Side-chain swaps in a minibinder against a PTS EIIB domain protein

The target was a PTS EIIB type-2 domain-containing protein from the Terrabacteria group.

Target sequence: MKRIIVACGSGVATSNVAAEKLRNLLREQGYHNVDVRAVDIKSLEAEAKVADLLVSITPYAIRDKELPIPSINGIPLLTGVGTADVIQQIKQILKL

Starting binder sequence: PALDEIRAFIAQLPPAVRLVFTNYVNQIEAQGDVKSPEARELIREVVDLSSRIIRLVRKEMKKRGIHEPKANGIDVGVVQRIKDILEDLLN

A model of the two together, with the target as the first chain:
Amino acid sequence: MKRIIVACGSGVATSNVAAEKLRNLLREQGYHNVDVRAVDIKSLEAEAKVADLLVSITPYAIRDKELPIPSINGIPLLTGVGTADVIQQIKQILKL
Amino acid sequence: PALDEIRAFIAQLPPAVRLVFTNYVNQIEAQGDVKSPEARELIREVVDLSSRIIRLVRKEMKKRGIHEPKANGIDVGVVQRIKDILEDLLN
């Protein structure tokens, strides 16, 4: 099972909104074996140790962090604009 | 005054985008001094977010051949005004 963590610099509530959107988009395309979890940005380094991919809603907030997993720009999940590109990146990185 | 103006523009954004911007503005206000290092860092986060949203919306509009300054309820001009006010605070 692949694990995606979602983080936002403005708070965990916004991370939850984006995580729910991502979870729904993946399920709609038949990807049910992916765990999507919203995390507090303060816990990001610990959470990244047990995750496969970070989706960041605020890339600037994590710009200086060195994490053991790849990260992608999740702003399309916030805006609803360009979500297909986010899903394609996830599929490619996680080999779904 | 600047933050009140920004909130008025934020109110014109869709709910999810509005929530992110509102939470940032609340955090900036909580610093008490918009010139503090903590407040300035938060302002830079919102400026970066605004720039990325503008680029994203413009890219998708061009890709789809739409010439409206708006996608999925996000008006580029509104986000640009938020960004401009915040950049002025950094100066």
């Amino acid at each position: 099972m692949k694990r995606i963590i979602v983080a936002c610099g403005s708070g965990v509530a916004t991370s939850n909104v984006a995580a729910e959107k991502l979870r729904n988009l993946l399920r709609e395309q038949g990807y049910h074996n992916v765990d999507v979890r919203a995390v507090d940005i303060k816990s990001l380094e610990a959470e990244a140790k047990v995750a496969d991919l970070l989706v960041s809603i605020t890339p600037y907030a994590i710009r200086d962090k060195e994490l053991p997993i790849p990260s992608i720009n999740g702003i399309p999940l916030l805006t609803g604009v360009g979500t297909a590109d986010v899903i394609q990146q996830i599929k490619q990185i996680l080999k779904l | 005054p600047a933050l009140d103006e920004i909130r008025a523009f934020i109110a014109q954004l869709p709910p999810a985008v509005r929530l992110v911007f509102t939470n940032y503005v609340n955090q900036i206000e909580a610093q008490g001094d918009v010139k503090s290092p903590e407040a300035r860092e938060l302002i830079r986060e919102v400026v970066d977010l605004s720039s990325r949203i503008i680029r994203l919306v413009r890219k998708e509009m061009k890709k789809r051949g739409i010439h409206e300054p708006k996608a999925n309820g996000i008006d580029v001009g509104v986000v640009q005004r938020i960004k401009d006010i915040l950049e002025d605070l950094l100066n």

All structures and binding effects described here came from a model, and none was measured at the bench.

The first round changed valine 20 to alanine in the binder's second helix, where the valine had rested against target Cys8, Thr14 and Leu78. Computed binding went up, and the swap was kept. Ala20 reached only target Leu78, but binder Ala16 now met that leucine too, and binder Leu19 shifted from target Thr14 to Ala13. The smaller side chain probably let the helix settle more comfortably against the target.

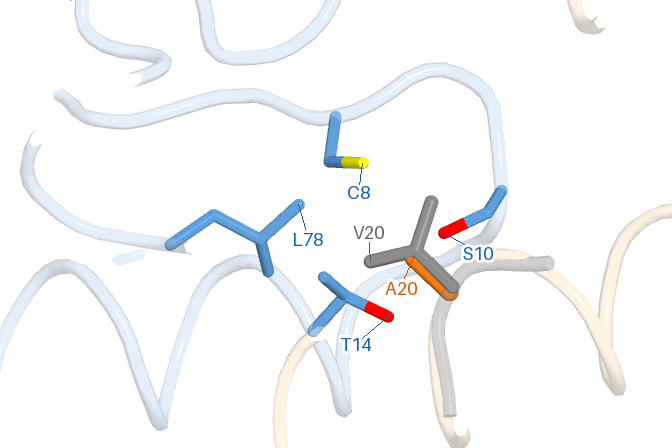
Valine 20 to alanine beside target Cys8, Ser10, Thr14 and Leu78, with the old side chain gray, the new one orange and target residues blue. Dashes in these pictures mark polar contacts in a single prediction; only those that persist from model to model count as bonds in the text.

In the binder's third helix, glutamate 41 to serine replaced a residue that hydrogen-bonded to target Tyr60 and formed a salt bridge with target Arg63. Predicted binding was essentially unchanged, and the glutamate stayed. Ser41 made no lasting contact with the target, so those polar interactions seemed to add little, as often happens where water competes for them.

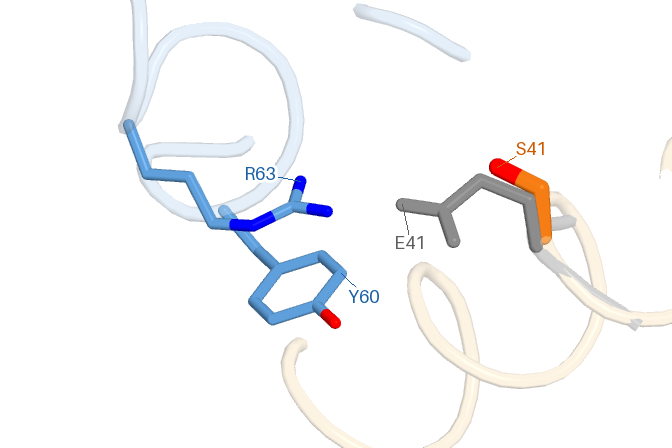
Glutamate 41 to serine, with target Tyr60 and Arg63.

Next came tyrosine 24 to histidine in the second helix, where the tyrosine lay against target Gly9, Ser10 and Thr58. The variant ran about level with the best design so far in silico and was set aside. His24 touched only Ser10, while binder Glu45 picked up Thr58 and binder Gln27 moved its hydrogen bond from the backbone of target Ser10 to that of Gly9. A smaller ring apparently sufficed.

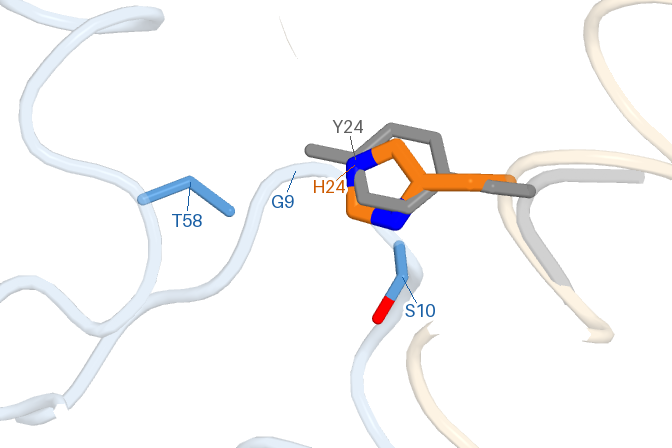
Tyrosine 24 to histidine, with target Gly9, Ser10 and Thr58.

Two third-helix swaps followed together, arginine 52 to glutamine and valine 57 to leucine. The arginine had lain along target Pro59 and Ile75, and the valine had only grazed target Val81. Computed binding held about steady, and neither was retained. Gln52 gave up Pro59, kept Ile75 and hydrogen-bonded to target Asn73, while Leu57 met Val81 more fully. The swaps may each have been neutral, or may have offset one another.

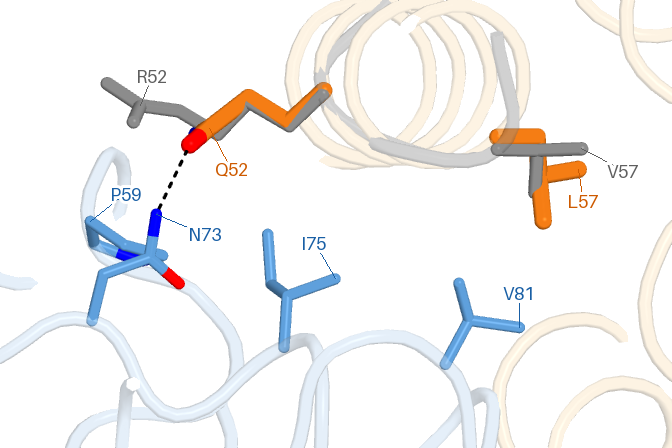
Arginine 52 to glutamine and valine 57 to leucine, with target Pro59, Asn73, Ile75 and Val81.

Farther along that helix, glutamate 60 to lysine reversed the charge of a residue touching target Val81. This made no real difference to predicted binding, so the glutamate remained. Lys60 touched the same valine, suggesting that the contact relied on the hydrocarbon stretch both side chains share.

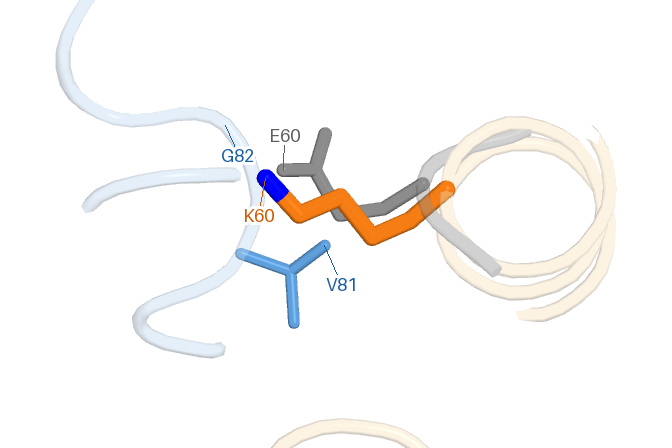
Glutamate 60 to lysine, with target Val81 and Gly82.

The sixth round changed arginine 52 to leucine, at the position facing target Pro59 and Ile75. It underperformed the best design so far in silico and was dropped. Leu52 kept both partners, so its own contacts did not explain the loss. Elsewhere, binder Tyr24 left target Thr58 and binder Glu45 left target Ala61, though each gained a hydrogen bond. Since glutamine had been tolerated, this position may prefer a flexible side chain with a polar tip.

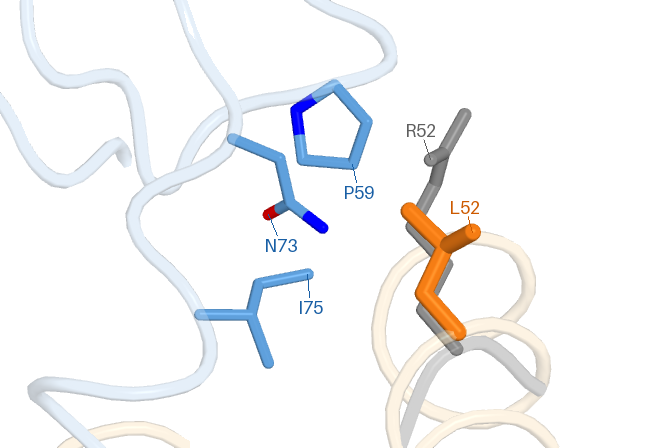
Arginine 52 to leucine, with target Pro59, Asn73 and Ile75.

Glutamine 27 to threonine was then paired with leucine 56 to tyrosine. The glutamine, in the second helix, had hydrogen-bonded to the backbone of target Ser10, and the leucine, in the third, had nestled among target Ile75, Pro76, Thr79 and Val81. Computed binding went down sharply, and the pair was discarded. Thr27 no longer reliably reached the target. Tyr56 found a hydrogen bond to target Asn73 but kept only Pro76 of the leucine's partners. Either the lost backbone bond or a poor fit in the hydrophobic patch could have been responsible.

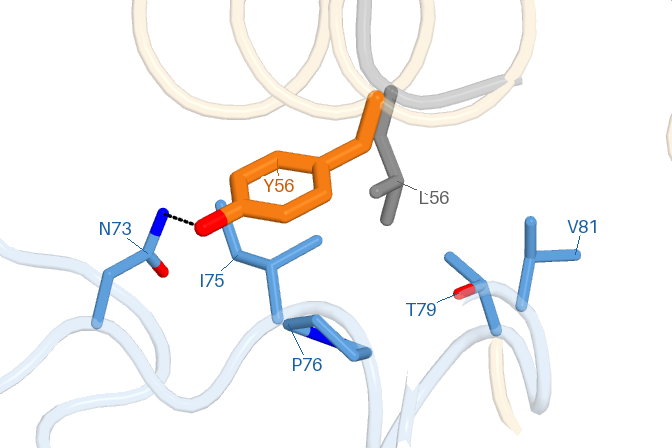
Leucine 56 to tyrosine, with target Asn73, Ile75, Pro76, Thr79 and Val81.

Another pairing combined glutamine 27 to lysine with valine 57 to leucine, altering the residue bonded to the target's Ser10 backbone and the one at the fringe of target Val81. Predicted binding was improved, and both swaps joined Ala20 in the best design so far. Lys27 lay along Ser10 and hydrogen-bonded to the backbone of target Gly9, while Leu57 leaned on Val81. A long side chain ending in a hydrogen-bond donor plausibly suits the accessible backbone of this glycine-rich loop. Leu57 had brought no gain in its earlier pairing, which hinted at the lysine, but neither swap was tested alone.

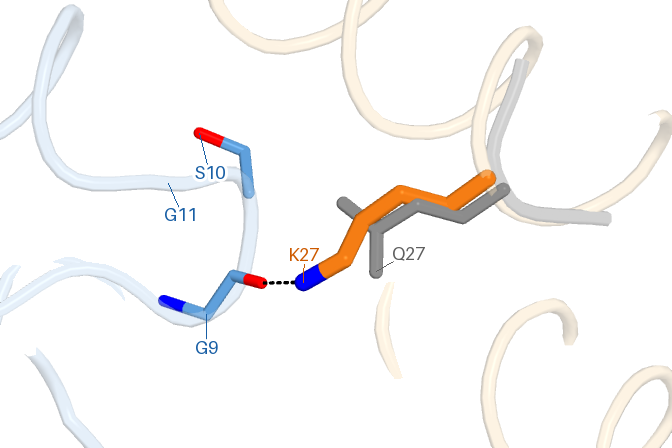
Glutamine 27 to lysine, with target Gly9, Ser10 and Gly11.

On that new background, arginine 44 to methionine removed a charge from a third-helix residue lying against target Tyr60. Computed binding scarcely moved, and the arginine was retained. Met44 still met the tyrosine, so the contact probably did not depend on a positive charge.

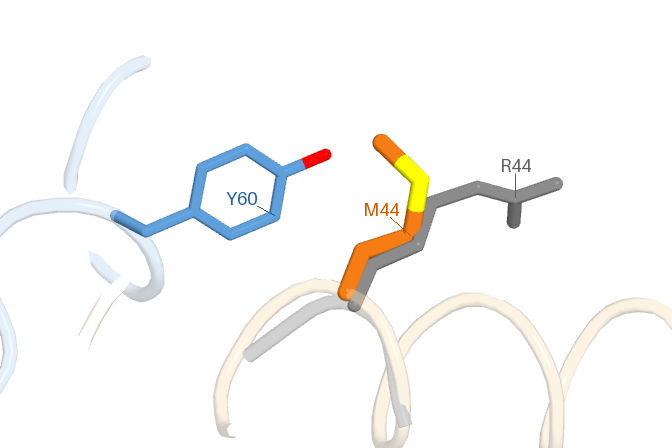
Arginine 44 to methionine, with target Tyr60.

The tenth round changed tyrosine 24 to threonine, replacing the ring that spanned target Gly9, Ser10 and Thr58. Predicted binding was reduced, and the swap went no further. Thr24 only brushed Ser10, and binder Glu45 shifted from target Ala61 to Thr58. A short, branched side chain likely could not fill the space that tyrosine or histidine had occupied.

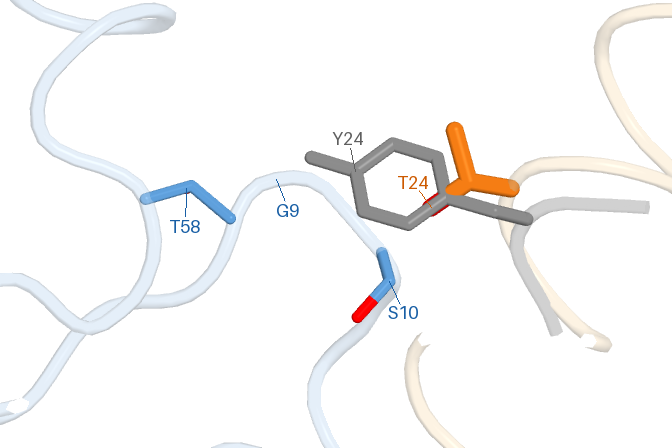
Tyrosine 24 to threonine, with target Gly9, Ser10 and Thr58.

Alanine 20 to isoleucine came together with aspartate 48 to glutamate. The alanine had touched target Leu78, and the aspartate, in the third helix, target Tyr60. The pair underperformed by a wide margin in silico and was rejected. Ile20 reached target Cys8, Thr14 and Leu78, as valine once had, and Glu48 moved to target Pro59. Meanwhile binder Ala16, Val17 and Leu19 lost target Leu78, Thr79 and Ala13, respectively. Bulk at position 20 may have propped the helix away from the target, although the glutamate could have shared the blame.

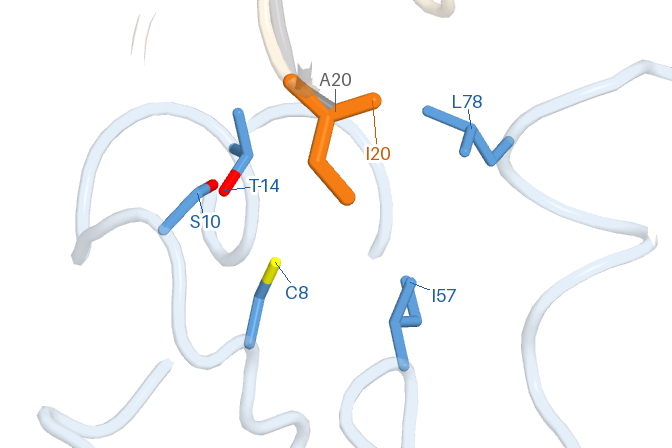
Alanine 20 to isoleucine, with target Cys8, Ser10, Thr14, Ile57 and Leu78.

Tyrosine 24 to phenylalanine took just the hydroxyl off the ring beside target Gly9, Ser10 and Thr58. With predicted binding about the same, the tyrosine stayed. Phe24 preserved all of those contacts, suggesting that the hydroxyl was dispensable.

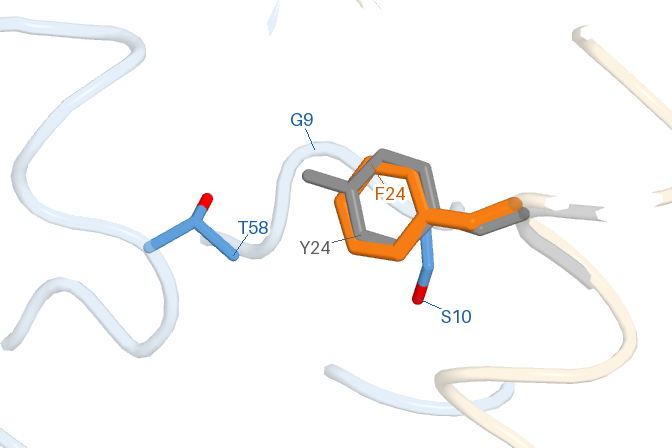
Tyrosine 24 to phenylalanine, with target Gly9, Ser10 and Thr58.

Arginine 52 to glutamine then returned on its own, again replacing the side chain next to target Pro59 and Ile75. It roughly matched the best design so far in silico and was not adopted. As before, Gln52 held Ile75 and hydrogen-bonded to target Asn73, which perhaps made up for losing Pro59. The arginine's charge appeared unnecessary.

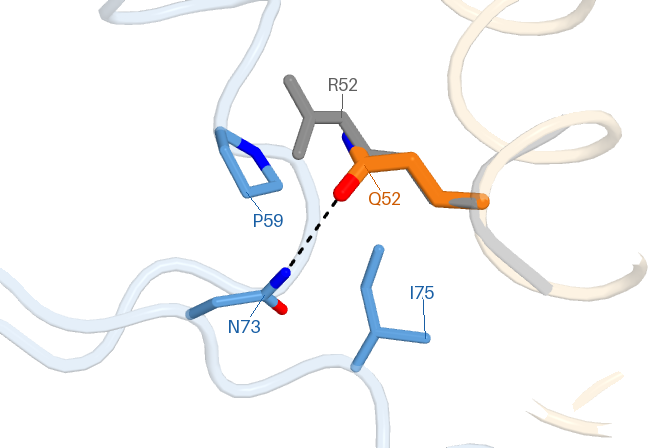
Arginine 52 to glutamine, with target Pro59, Asn73 and Ile75.

In the fourteenth round, tyrosine 24 to aspartate put a carboxylate where the ring had met target Gly9, Ser10 and Thr58. Computed binding went down, leaving the tyrosine in place. Asp24 contacted only Ser10, to which both it and binder Asn23 now hydrogen-bonded, and binder Ala16 lost target Leu78. The new bonds apparently could not replace the ring, and drawing a charge out of water may have added a cost.

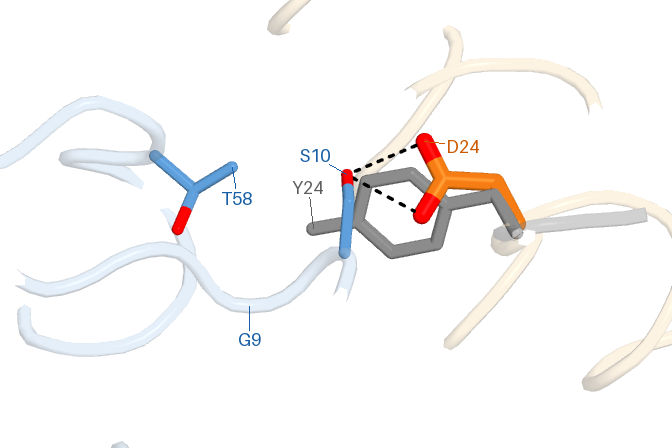
Tyrosine 24 to aspartate, with target Gly9, Ser10 and Thr58.

Neighbors in the second helix were then swapped together, asparagine 23 to aspartate and tyrosine 24 to phenylalanine. Both had touched target Ser10, and the tyrosine also Gly9 and Thr58. Predicted binding was effectively unchanged, and neither was carried forward. The new residues kept the same partners, while binder Ala20 gained target Thr14 and binder Glu45 hydrogen-bonded to Thr58. Aspartate thus seemed acceptable at position 23, at least with a ring next door.

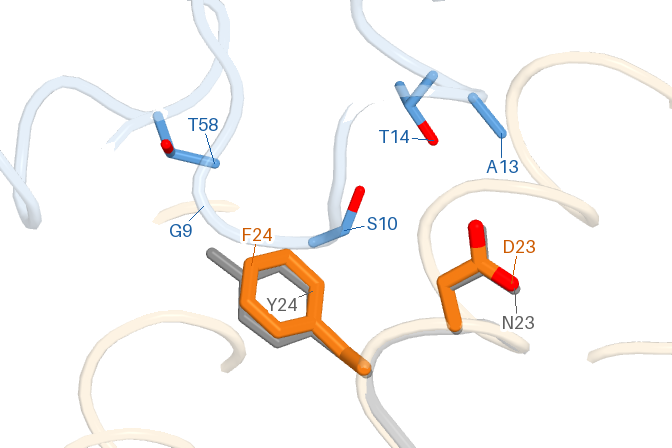
Tyrosine 24 to phenylalanine and asparagine 23 to aspartate, with target Gly9, Ser10, Ala13, Thr14 and Thr58.

The next round joined tyrosine 24 to isoleucine with glutamate 41 to lysine, changing the ring against target Gly9, Ser10 and Thr58 and the acid that engaged target Tyr60 and Arg63. Predicted binding was greatly reduced, and both were dropped. Ile24 kept only Ser10, and Lys41 had no salt bridge and just a glancing contact with Tyr60. The result was consistent with the other losses of the ring, but a positive charge near Arg63 might also have cost more than the neutral serine had.

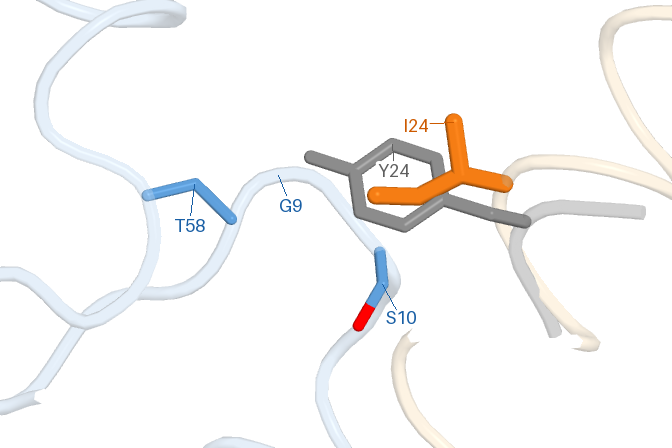
Tyrosine 24 to isoleucine, with target Gly9, Ser10 and Thr58.

Arginine 44 to lysine was tried alongside leucine 86 to serine. The arginine had rested on target Tyr60, whereas the leucine, in the binder's fourth helix, had no persistent target partner. Computed binding stayed about where it was, and the pair was not kept. Lys44 still met Tyr60 and Ser86 remained out of contact, supporting the idea that various long side chains can serve at position 44.

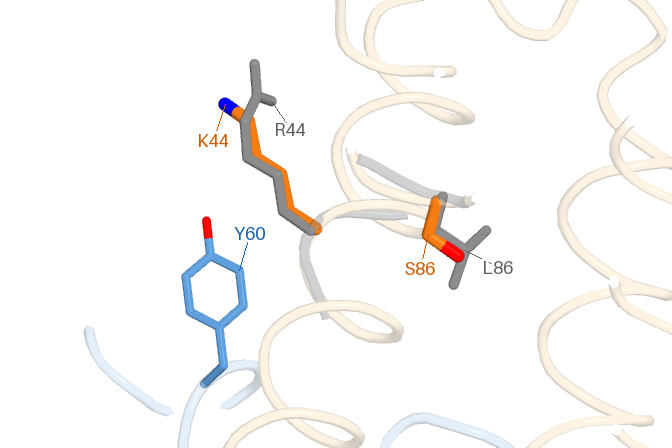
Arginine 44 to lysine and leucine 86 to serine, with target Tyr60.

The eighteenth round combined alanine 20 to phenylalanine with aspartate 48 to methionine. The alanine had sat against target Leu78 and the aspartate against target Tyr60. Computed binding went down steeply, and neither swap was retained. Phe20 spread across target Cys8, Ser10, Thr14 and Leu78, and Met48 touched target Pro59 as well as Tyr60. Along the second helix, however, binder Ala16, Val17 and Tyr24 lost target Leu78, Thr79 and Thr58, respectively. As with isoleucine, a large residue at position 20 seemed to gain contacts at its neighbors' expense, though its effect could not be separated from that of the methionine.

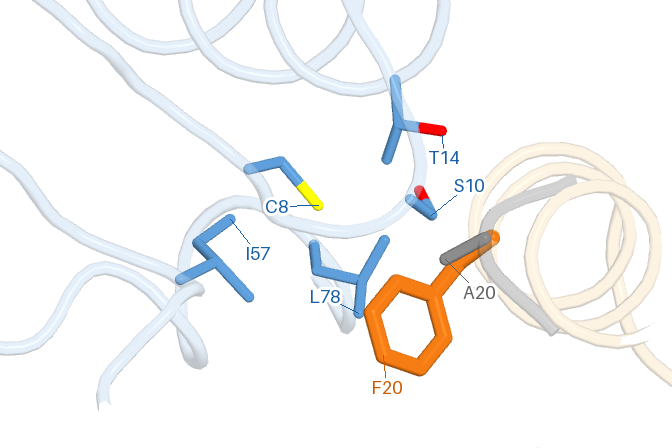
Alanine 20 to phenylalanine, with target Cys8, Ser10, Thr14, Ile57 and Leu78.

In the loop after the binder's third helix, alanine 71 to leucine enlarged a residue that only skimmed target Val81. This variant outperformed the best design so far in silico and replaced it. Leu71 settled against Val81, which binder Leu56, Leu57 and Glu60 also touched. The longer hydrophobic side chain probably helped shield that valine from water.

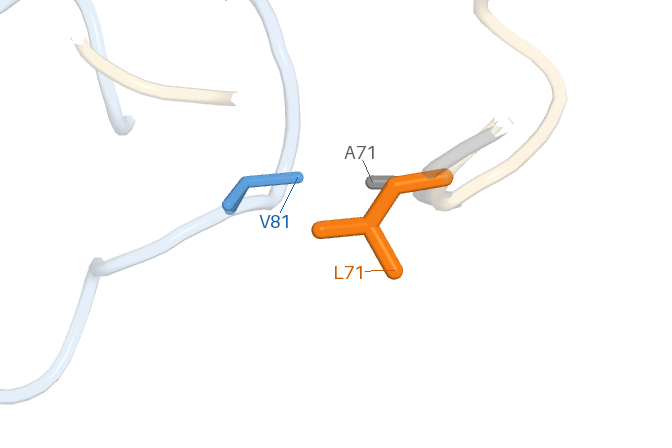
Alanine 71 to leucine, with target Val81.

The best design overall carried valine 20 to alanine, glutamine 27 to lysine, valine 57 to leucine and alanine 71 to leucine. Its predicted binding was greatly improved over the start, and its interface was modelled with confidence.

Final binder sequence: PALDEIRAFIAQLPPAVRLAFTNYVNKIEAQGDVKSPEARELIREVVDLSSRIIRLLRKEMKKRGIHEPKLNGIDVGVVQRIKDILEDLLN

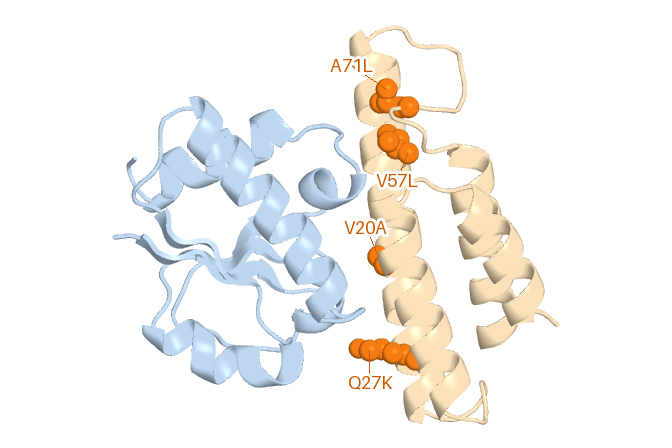
The whole final complex, with the target pale blue, the binder pale orange and side chains that differ from the start shown as orange spheres.

Taken together, the predictions favored a binder that covered the target's largely hydrophobic patch of Ile75, Pro76, Leu78, Thr79 and Val81 with aliphatic side chains. Binder Val17, Leu49, Ile53, Leu56, Leu57, Leu71 and Ile74 supplied that cover, though only Leu71 was shown to help on its own. Binder position 20, facing target Leu78, did best as a small alanine. Against the target's Gly9 and Ser10 loop, the predictions favored an aromatic ring at binder position 24, whether tyrosine, phenylalanine or histidine, and probably a long hydrogen-bond donor such as lysine at 27. At binder position 52 they preferred arginine or glutamine to leucine, while 44 and 60 accepted other long side chains and the salt bridge from 41 appeared optional.

The clearest things to avoid, for predicted binding, were valine at binder position 20, short side chains without a ring at 24 and leucine at 52. Still bulkier residues at 20, isoleucine at 24, threonine at 27, lysine at 41, longer side chains at 48 and tyrosine at 56 were also suspect, but each appeared only in a paired swap, so its share of the loss remained uncertain.